# Designing a nanobody against sporulation protein YabP

Target, YabP from Halobacteroidaceae: MEDNKEQKLTLSNREYLELTGVTEVINFTEDAILLESNLGNLTISGENLHVKHLDLENSQLVVTGYVTELKYNQEGKAENFIKRLFK

Starting nanobody, numbered sequentially: QVQLVESGGGSVQAGGSLRLSCAASGNTYILLAMGWFRQGPGKEREGVASIYTHSGTTYYTDSVKGRFTISQDNAKNTIYLQMNSLKPEDTAMYFCAGSGSARRGMLRPELYNYWGRGTQVTVSS

Modelled complex:
């Protein structure tokens, strides 16, 4: 059986972003989306960002707007480390 | 900016029903979750029901399960709370709230950024 920790990210024309593996959206604004994913926290930065689709049960997120940065944050690494210590 | 305006509060006898509405205006597209909270005399504000605006998934605090139903308009600018089989302990100021977050258990008030002024619900025995 293949890996259960799968994430796909597709960015079309820097204006249409599809992402799987999303577990929570920590904060959403027109300029930035901070989210938790199965591969760590991710910041999406841009302009006029809108959530077109969000289904946490199926770990799906679709964002529209102009994307300027996609960044995996160190905060997710620290959080995952802490979770392992307090199992 | 998001503004939330509640309506539908009032007085009712135990066993009765009320329906609360909360209309959102402004930059409503940033709301990923909305919910109802309540605060009784001398108590902290507690979550009652919440809904994820895109998926429609709902959550309820245990004391209202089976009696209260949260729902939303297709336009997703308005949420409702249908309150059936009301009890005196449901007496409280009810607040509509909205969040730019979508996290597990959206019944915690600290997860919400936008708040209405509240509408009073009074249930007499």
């Amino acid at each position: 059986m293949e890996d259960n920790k799968e994430q796909k990210l597709t960015l079309s024309n820097r204006e249409y972003l599809e992402l799987t593996g999303v577990t929570e959206v920590i904060n959403f604004t027109e300029d930035a989306i901070l989210l938790e994913s199965n591969l760590g926290n991710l910041t999406i930065s841009g302009e006029n960002l809108h959530v077109k689709h969000l289904d946490l049960e199926n770990s799906q997120l679709v964002v529209t707007g102009y994307v300027t940065e996609l960044k995996y944050n160190q905060e997710g690494k620290a959080e995952n480390f802490i979770k392992r210590l307090f199992k | 900016q998001v503004q939330l305006v509640e309506s539908g509060g009032g007085s009712v006898q135990a066993g009765g029903s009320l329906r609360l509405s909360c209309a959102a205006s402004g930059n409503t597209y940033i709301l990923l979750a909305m919910g109802w909270f309540r605060q009784g005399p001398g108590k902290e504000r507690e979550g009652v029901a919440s809904i994820y605006t895109h998926s429609g998934t709902t959550y309820y605090t245990d004391s209202v399960k089976g009696r209260f139903t949260i729902s939303q308009d297709n336009a997703k600018n308005t949420i409702y709370l249908q309150m059936n089989s009301l009890k005196p302990e449901d007496t409280a100021m009810y607040f509509c709230a909205g969040s730019g977050s979508a996290r597990r258990g959206m019944l915690r008030p600290e997860l919400y950024n936008y708040w209405g002024r509240g509408t009073q619900v009074t249930v007499s025995s």

All structures and binding changes here are computed predictions, not laboratory measurements.

## CDR1 and CDR3 near the target's Phe28

Q: In the nanobody, Tyr29 contacts the target's Glu30 and His50, Ile30 its Phe28, Ala102 its Val25, and Arg103 forms salt bridges with its Glu24 and Glu36. What does Y29K + I30W + A102N + R103H do?

A: The step is predicted to be severely damaging, and no reliable pose emerges. Lost charge pairing may contribute, but no single swap can be blamed.

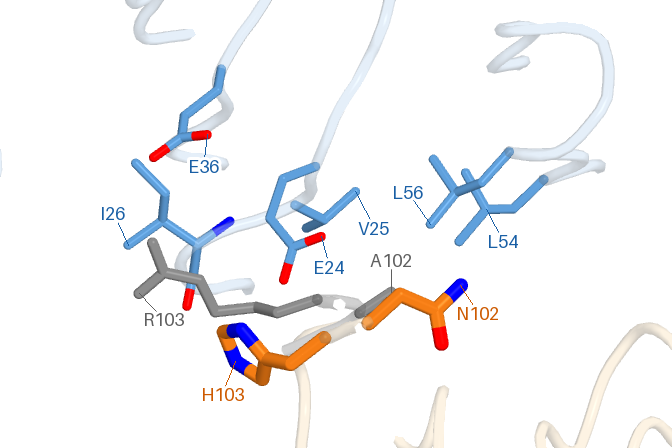
R103H and A102N near the target's Glu24, Val25 and Glu36, with old side chains gray, new ones orange and target residues blue. Each close-up shows one of several predicted models, with close polar atoms joined by dashes; a bond that most other predictions lack is treated as absent in the text.

Q: Tyr29 hydrogen-bonds to the target's Glu30 and lies against its Glu30 and His50. What about Y29S alone?

A: This is computed to be unfavorable. Serine only grazes the target's Phe28, Glu30 and His50, probably being too short to replace the ring and its hydroxyl.

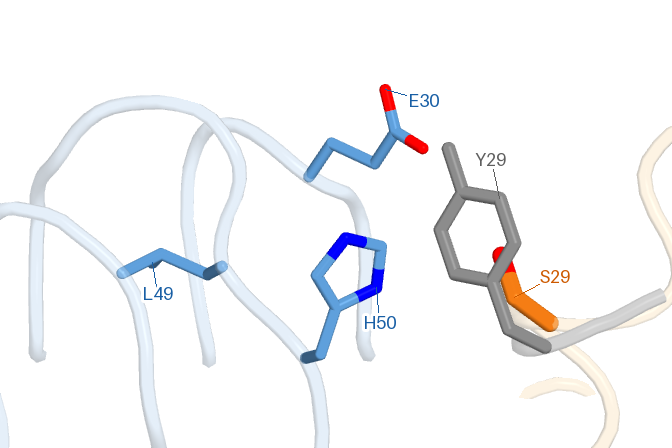
Y29S beside the target's Glu30 and His50.

Q: Met34 has no lasting target contact, while Gly100 pairs backbone to backbone with the target's Phe28. What if Tyr29 changes along with them, in Y29S + M34L + G100Q?

A: The variant is predicted to bind better and becomes the best design so far. Ser29 still makes only glancing contact, and Leu34 nothing steady. Gln100 keeps the backbone pairing and adds a side-chain hydrogen bond to the backbone of the target's Phe28, a plausible source of the gain, though this step does not isolate it.

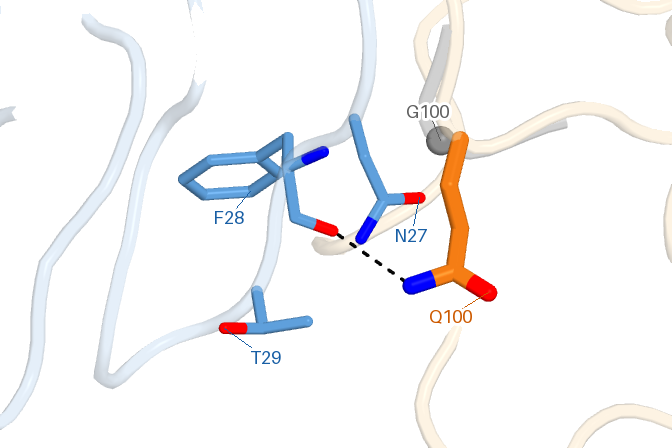
G100Q beside the target's Asn27, Phe28 and Thr29.

Q: Leu32 nestles against the target's Val25, Phe28 and Val51, Thr57 brushes its Glu57, and Gln100 bonds to its Phe28. How does L32I + T57R + Q100V fare?

A: It is predicted to bind far worse, with no dependable placement. Valine lacks glutamine's hydrogen-bonding amide, and isoleucine's earlier branch may fit the hydrophobic patch poorly.

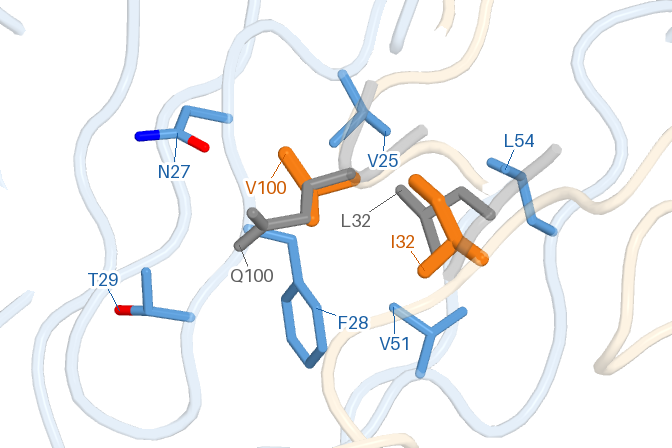
L32I and Q100V near the target's Val25, Phe28 and Val51.

Q: Ile30 and Gln100 both meet the target's Phe28, and Ser101 hydrogen-bonds to the backbone of its Ile26. What follows from I30L + Q100R + S101P?

A: The combination is computed to be highly unfavorable, and its pose is uncertain. Proline has neither a hydroxyl nor a backbone NH and could distort this bonded stretch, although the other swaps may share the blame.

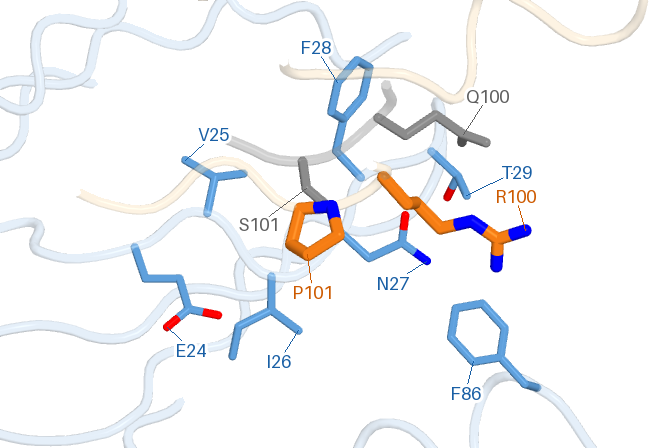
Q100R and S101P along the target's Ile26, Asn27 and Phe28.

Q: Gln100 holds the backbone of the target's Phe28 through both main chain and side chain. What does the reversal Q100G do?

A: It is predicted to be very damaging. The backbone pairing survives, but the side-chain bond disappears. This isolates Gln100 as important, probably through that bond and perhaps by making the loop less flexible than glycine does.

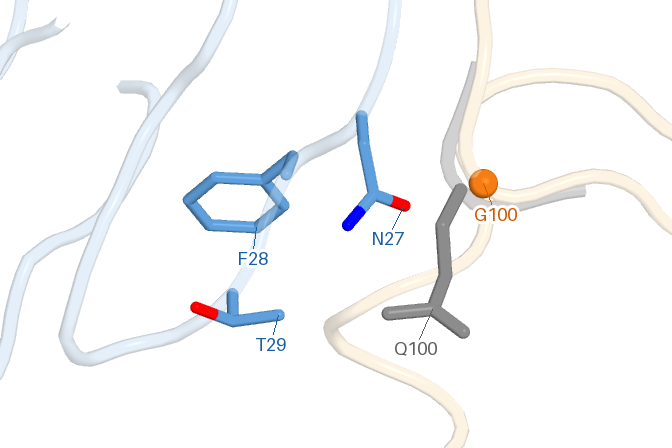
Q100G beside the target's Asn27, Phe28 and Thr29.

Q: Asn27 skims the target's Glu30, Ile30 rests on its Phe28, and Arg104's backbone bonds to its Glu24. What comes of N27L + I30F + R104Y?

A: The design is predicted to bind much worse. Leu27 has no steady contact, Phe30 spreads across the target's Phe28, Thr29 and Glu30, and Tyr104 keeps the backbone bond. These contacts do not explain the drop, though losing a positive charge near an acidic surface may matter.

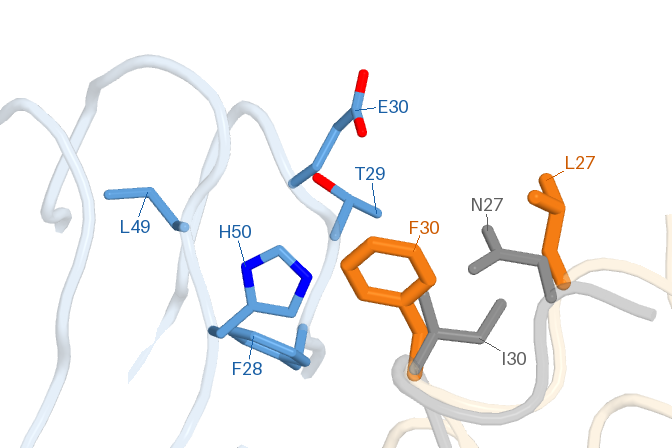
I30F and N27L near the target's Phe28, Thr29 and Glu30.

## CDR3 along the target's Glu24 to Phe28 strand

Q: Ala102 pairs with the backbone of the target's Val25 and also packs against that residue. What happens with A102K?

A: The swap is computed to be strongly unfavorable, leaving no trustworthy pose. A long, charged side chain probably fits badly among the target's hydrophobic Val25, Leu54 and Leu56.

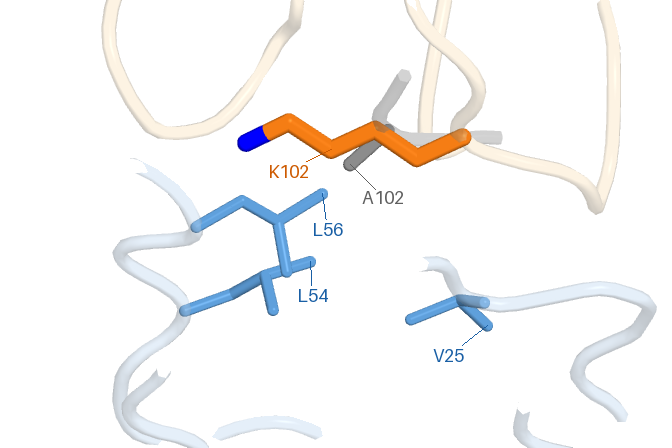
A102K near the target's Val25, Leu54 and Leu56.

Q: Asn27 and Ser29 lightly touch the target's Glu30, Gln100 bonds to its Phe28, and Arg103 lies on its Glu24 and Ile26, with salt bridges to its Glu24 and Glu36. How does N27D + S29L + Q100Y + R103K do?

A: A large loss of binding is predicted, and the pose is unresolved. Lysine preserves the positive charge, but removing Gln100's amide could be costly enough by itself.

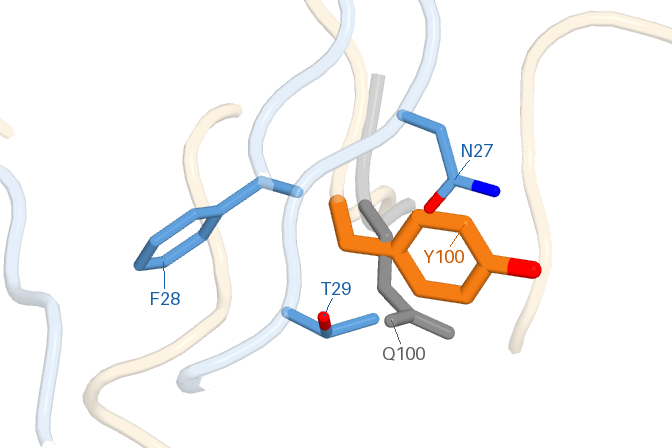
Q100Y beside the target's Asn27, Phe28 and Thr29.

Q: Ser29 grazes the target's Glu30, Leu32 and Ala102 sit against its Val25, and Arg103 pairs with its glutamates. What about S29T + L32M + A102W + R103F?

A: This step is predicted to be heavily damaging, with no convincing complex. Tryptophan may crowd the paired backbones, and phenylalanine cannot form salt bridges, but their effects are not separable.

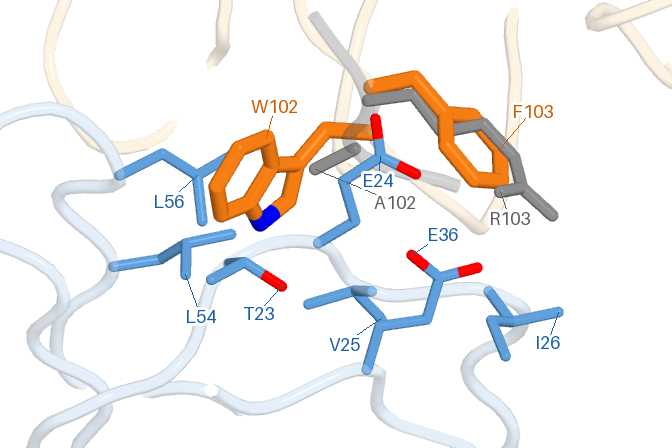
A102W and R103F, laid onto the earlier design's pose, near the target's Glu24, Val25 and Glu36.

Q: Gln100's side chain bonds to the backbone of the target's Phe28. What does the similarly shaped Q100E do?

A: It is predicted to bind far worse. As with glycine, only the backbone pairing remains. Glutamate cannot donate a hydrogen bond as an amide does, which suggests that this position needs glutamine's chemistry as well as its length.

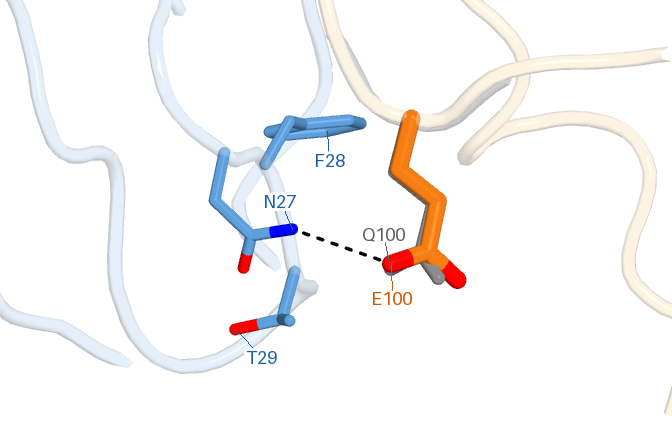
Q100E beside the target's Asn27, Phe28 and Thr29.

## CDR2 and the surrounding loop positions

Q: Tyr52 in CDR2 leans on the target's Leu56. What is the effect of Y52L?

A: The swap is predicted to be advantageous and is carried forward. Leu52 keeps that contact, and Arg104 gains a hydrogen bond to the backbone of the target's Leu56. Meanwhile Ala102 stops packing against the target's Val25, Arg103 loses its bridge to the target's Glu36, and Arg104 releases the target's Glu24. The smaller side chain may let CDR3 settle differently.

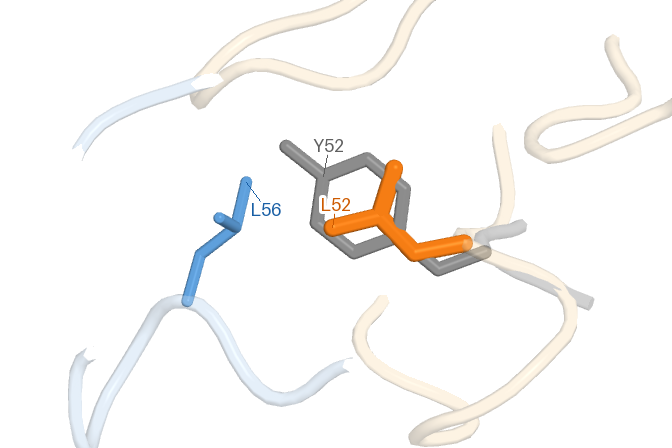
Y52L beside the target's Leu56.

Q: Leu111 has no persistent contact with the target. What does L111E change?

A: It is predicted to be tolerated, scarcely changing the outcome, and is not kept. Glu111 also stays clear of the target, which probably explains why.

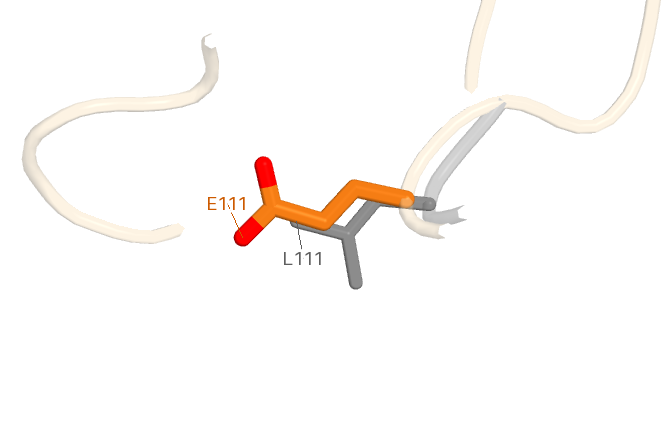
L111E, with no target residue close enough to draw.

Q: Ile30 touches the target's Phe28, Leu32 its Val25, Phe28 and Val51, and Ala102 the backbone of its Val25. How does I30W + L32F + A102F fare?

A: It is computed to be very unfavorable, and no clear pose is found. Together the aromatic rings probably overfill the space.

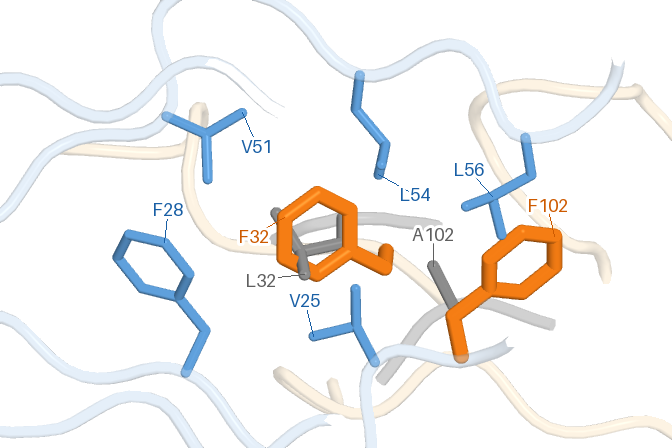
L32F and A102F near the target's Val25, Phe28, Val51 and Leu54.

Q: Asn27 makes faint contact with the target's Glu30. What about N27H?

A: The swap is computed to be about neutral and is left behind. His27 has no steady contact, so the original touch seems to count for little.

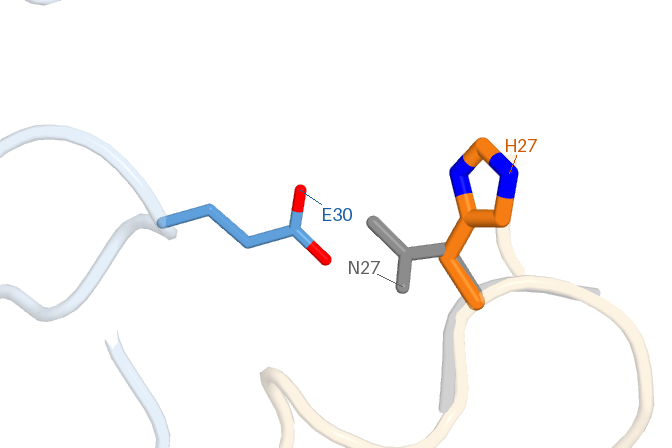
N27H near the target's Glu30.

Q: Met106, Leu111, Tyr112 and Asn113 in CDR3 all lack lasting target contacts. What does M106Q + L111E + Y112F + N113Q do?

A: The variant is predicted to bind better and becomes the best design so far. None of the new residues holds the target either, so contacts do not explain the gain, though a change in loop shape might. L111E alone was neutral, pointing to the other swaps or the combination.

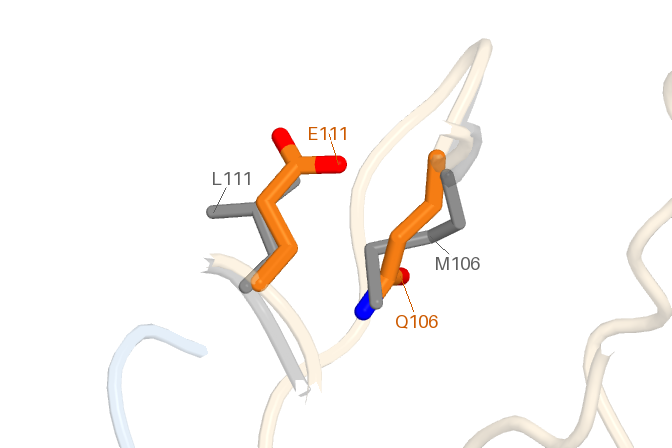
M106Q and L111E, with no target residue close enough to draw.

## The patch around the target's Val25

Q: Ala102 now meets the target's Val25 only through backbone pairing. What follows from A102I?

A: It is predicted to be severely damaging. Yet Ile102 keeps the pairing and packs against the target's Val25, Leu54 and Leu56, while Leu32 also reaches the target's Leu54. Added contact need not mean a better fit. Since lysine also fared badly here, size is the likely problem.

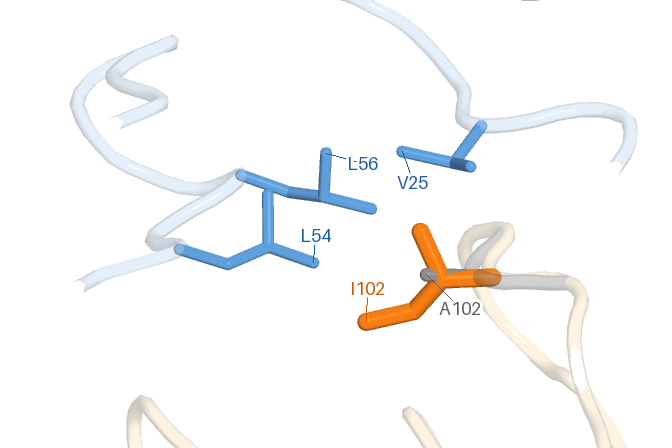
A102I among the target's Val25, Leu54 and Leu56.

Q: Asn27 and Thr57 brush the target's Glu30 and Glu57 respectively, and Leu32 fits against its Val25, Phe28 and Val51. What comes of N27S + L32Y + T57N?

A: The design is predicted to bind much worse, without a reliable pose. A bulky, hydroxyl-bearing ring may suit the hydrophobic patch poorly, but position 32 never changes alone.

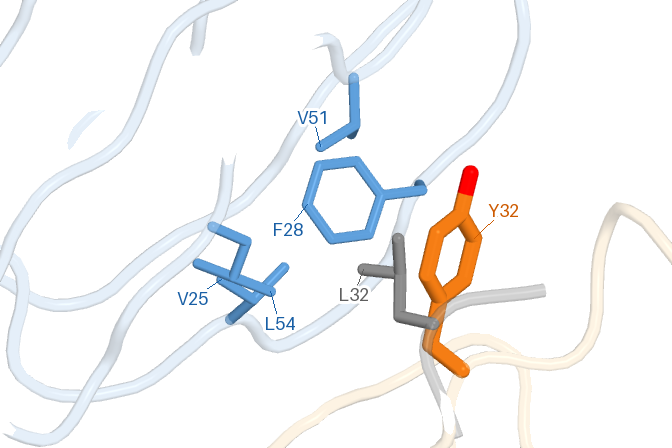
L32Y near the target's Val25, Phe28, Val51 and Leu54.

## What the target wants

The best design overall carries Y29S + M34L + Y52L + G100Q + M106Q + L111E + Y112F + N113Q. It has a confidently modelled interface and is predicted to bind far better than the start.

Final sequence: QVQLVESGGGSVQAGGSLRLSCAASGNTSILLALGWFRQGPGKEREGVASILTHSGTTYYTDSVKGRFTISQDNAKNTIYLQMNSLKPEDTAMYFCAGSQSARRGQLRPEEFQYWGRGTQVTVSS

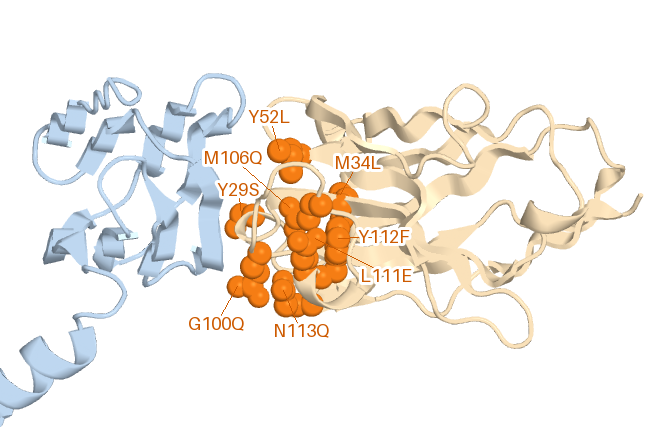
The final complex, with the target pale blue, the binder pale orange and side chains that differ from the start as orange spheres.

The predictions favor a CDR3 that bonds along the target's Val25 to Phe28 backbone. The best-supported choices in the binder are glutamine at 100, whose amide reaches that backbone, and a small alanine at 102. Ser101 bonds to the target's Ile26, and positively charged Arg103 pairs with its Glu24, though neither is tested alone.

Alongside, the predictions favor moderately sized hydrophobic side chains: Ile30 on the target's Phe28, Leu32 on its Val25, Phe28 and Val51, and Leu52 on its Leu56. Of these, only Leu52 is supported by a single swap. The binder's His54, never varied, bonds to the backbone of the target's Val51 and packs against its Val51 and Leu54.

The predictions argue against replacing the binder's Gln100, enlarging Ala102, or crowding positions 30 and 32 with aromatic rings. Ser29 is carried along but is unfavorable alone, while positions 27 and 111 each tolerate a swap.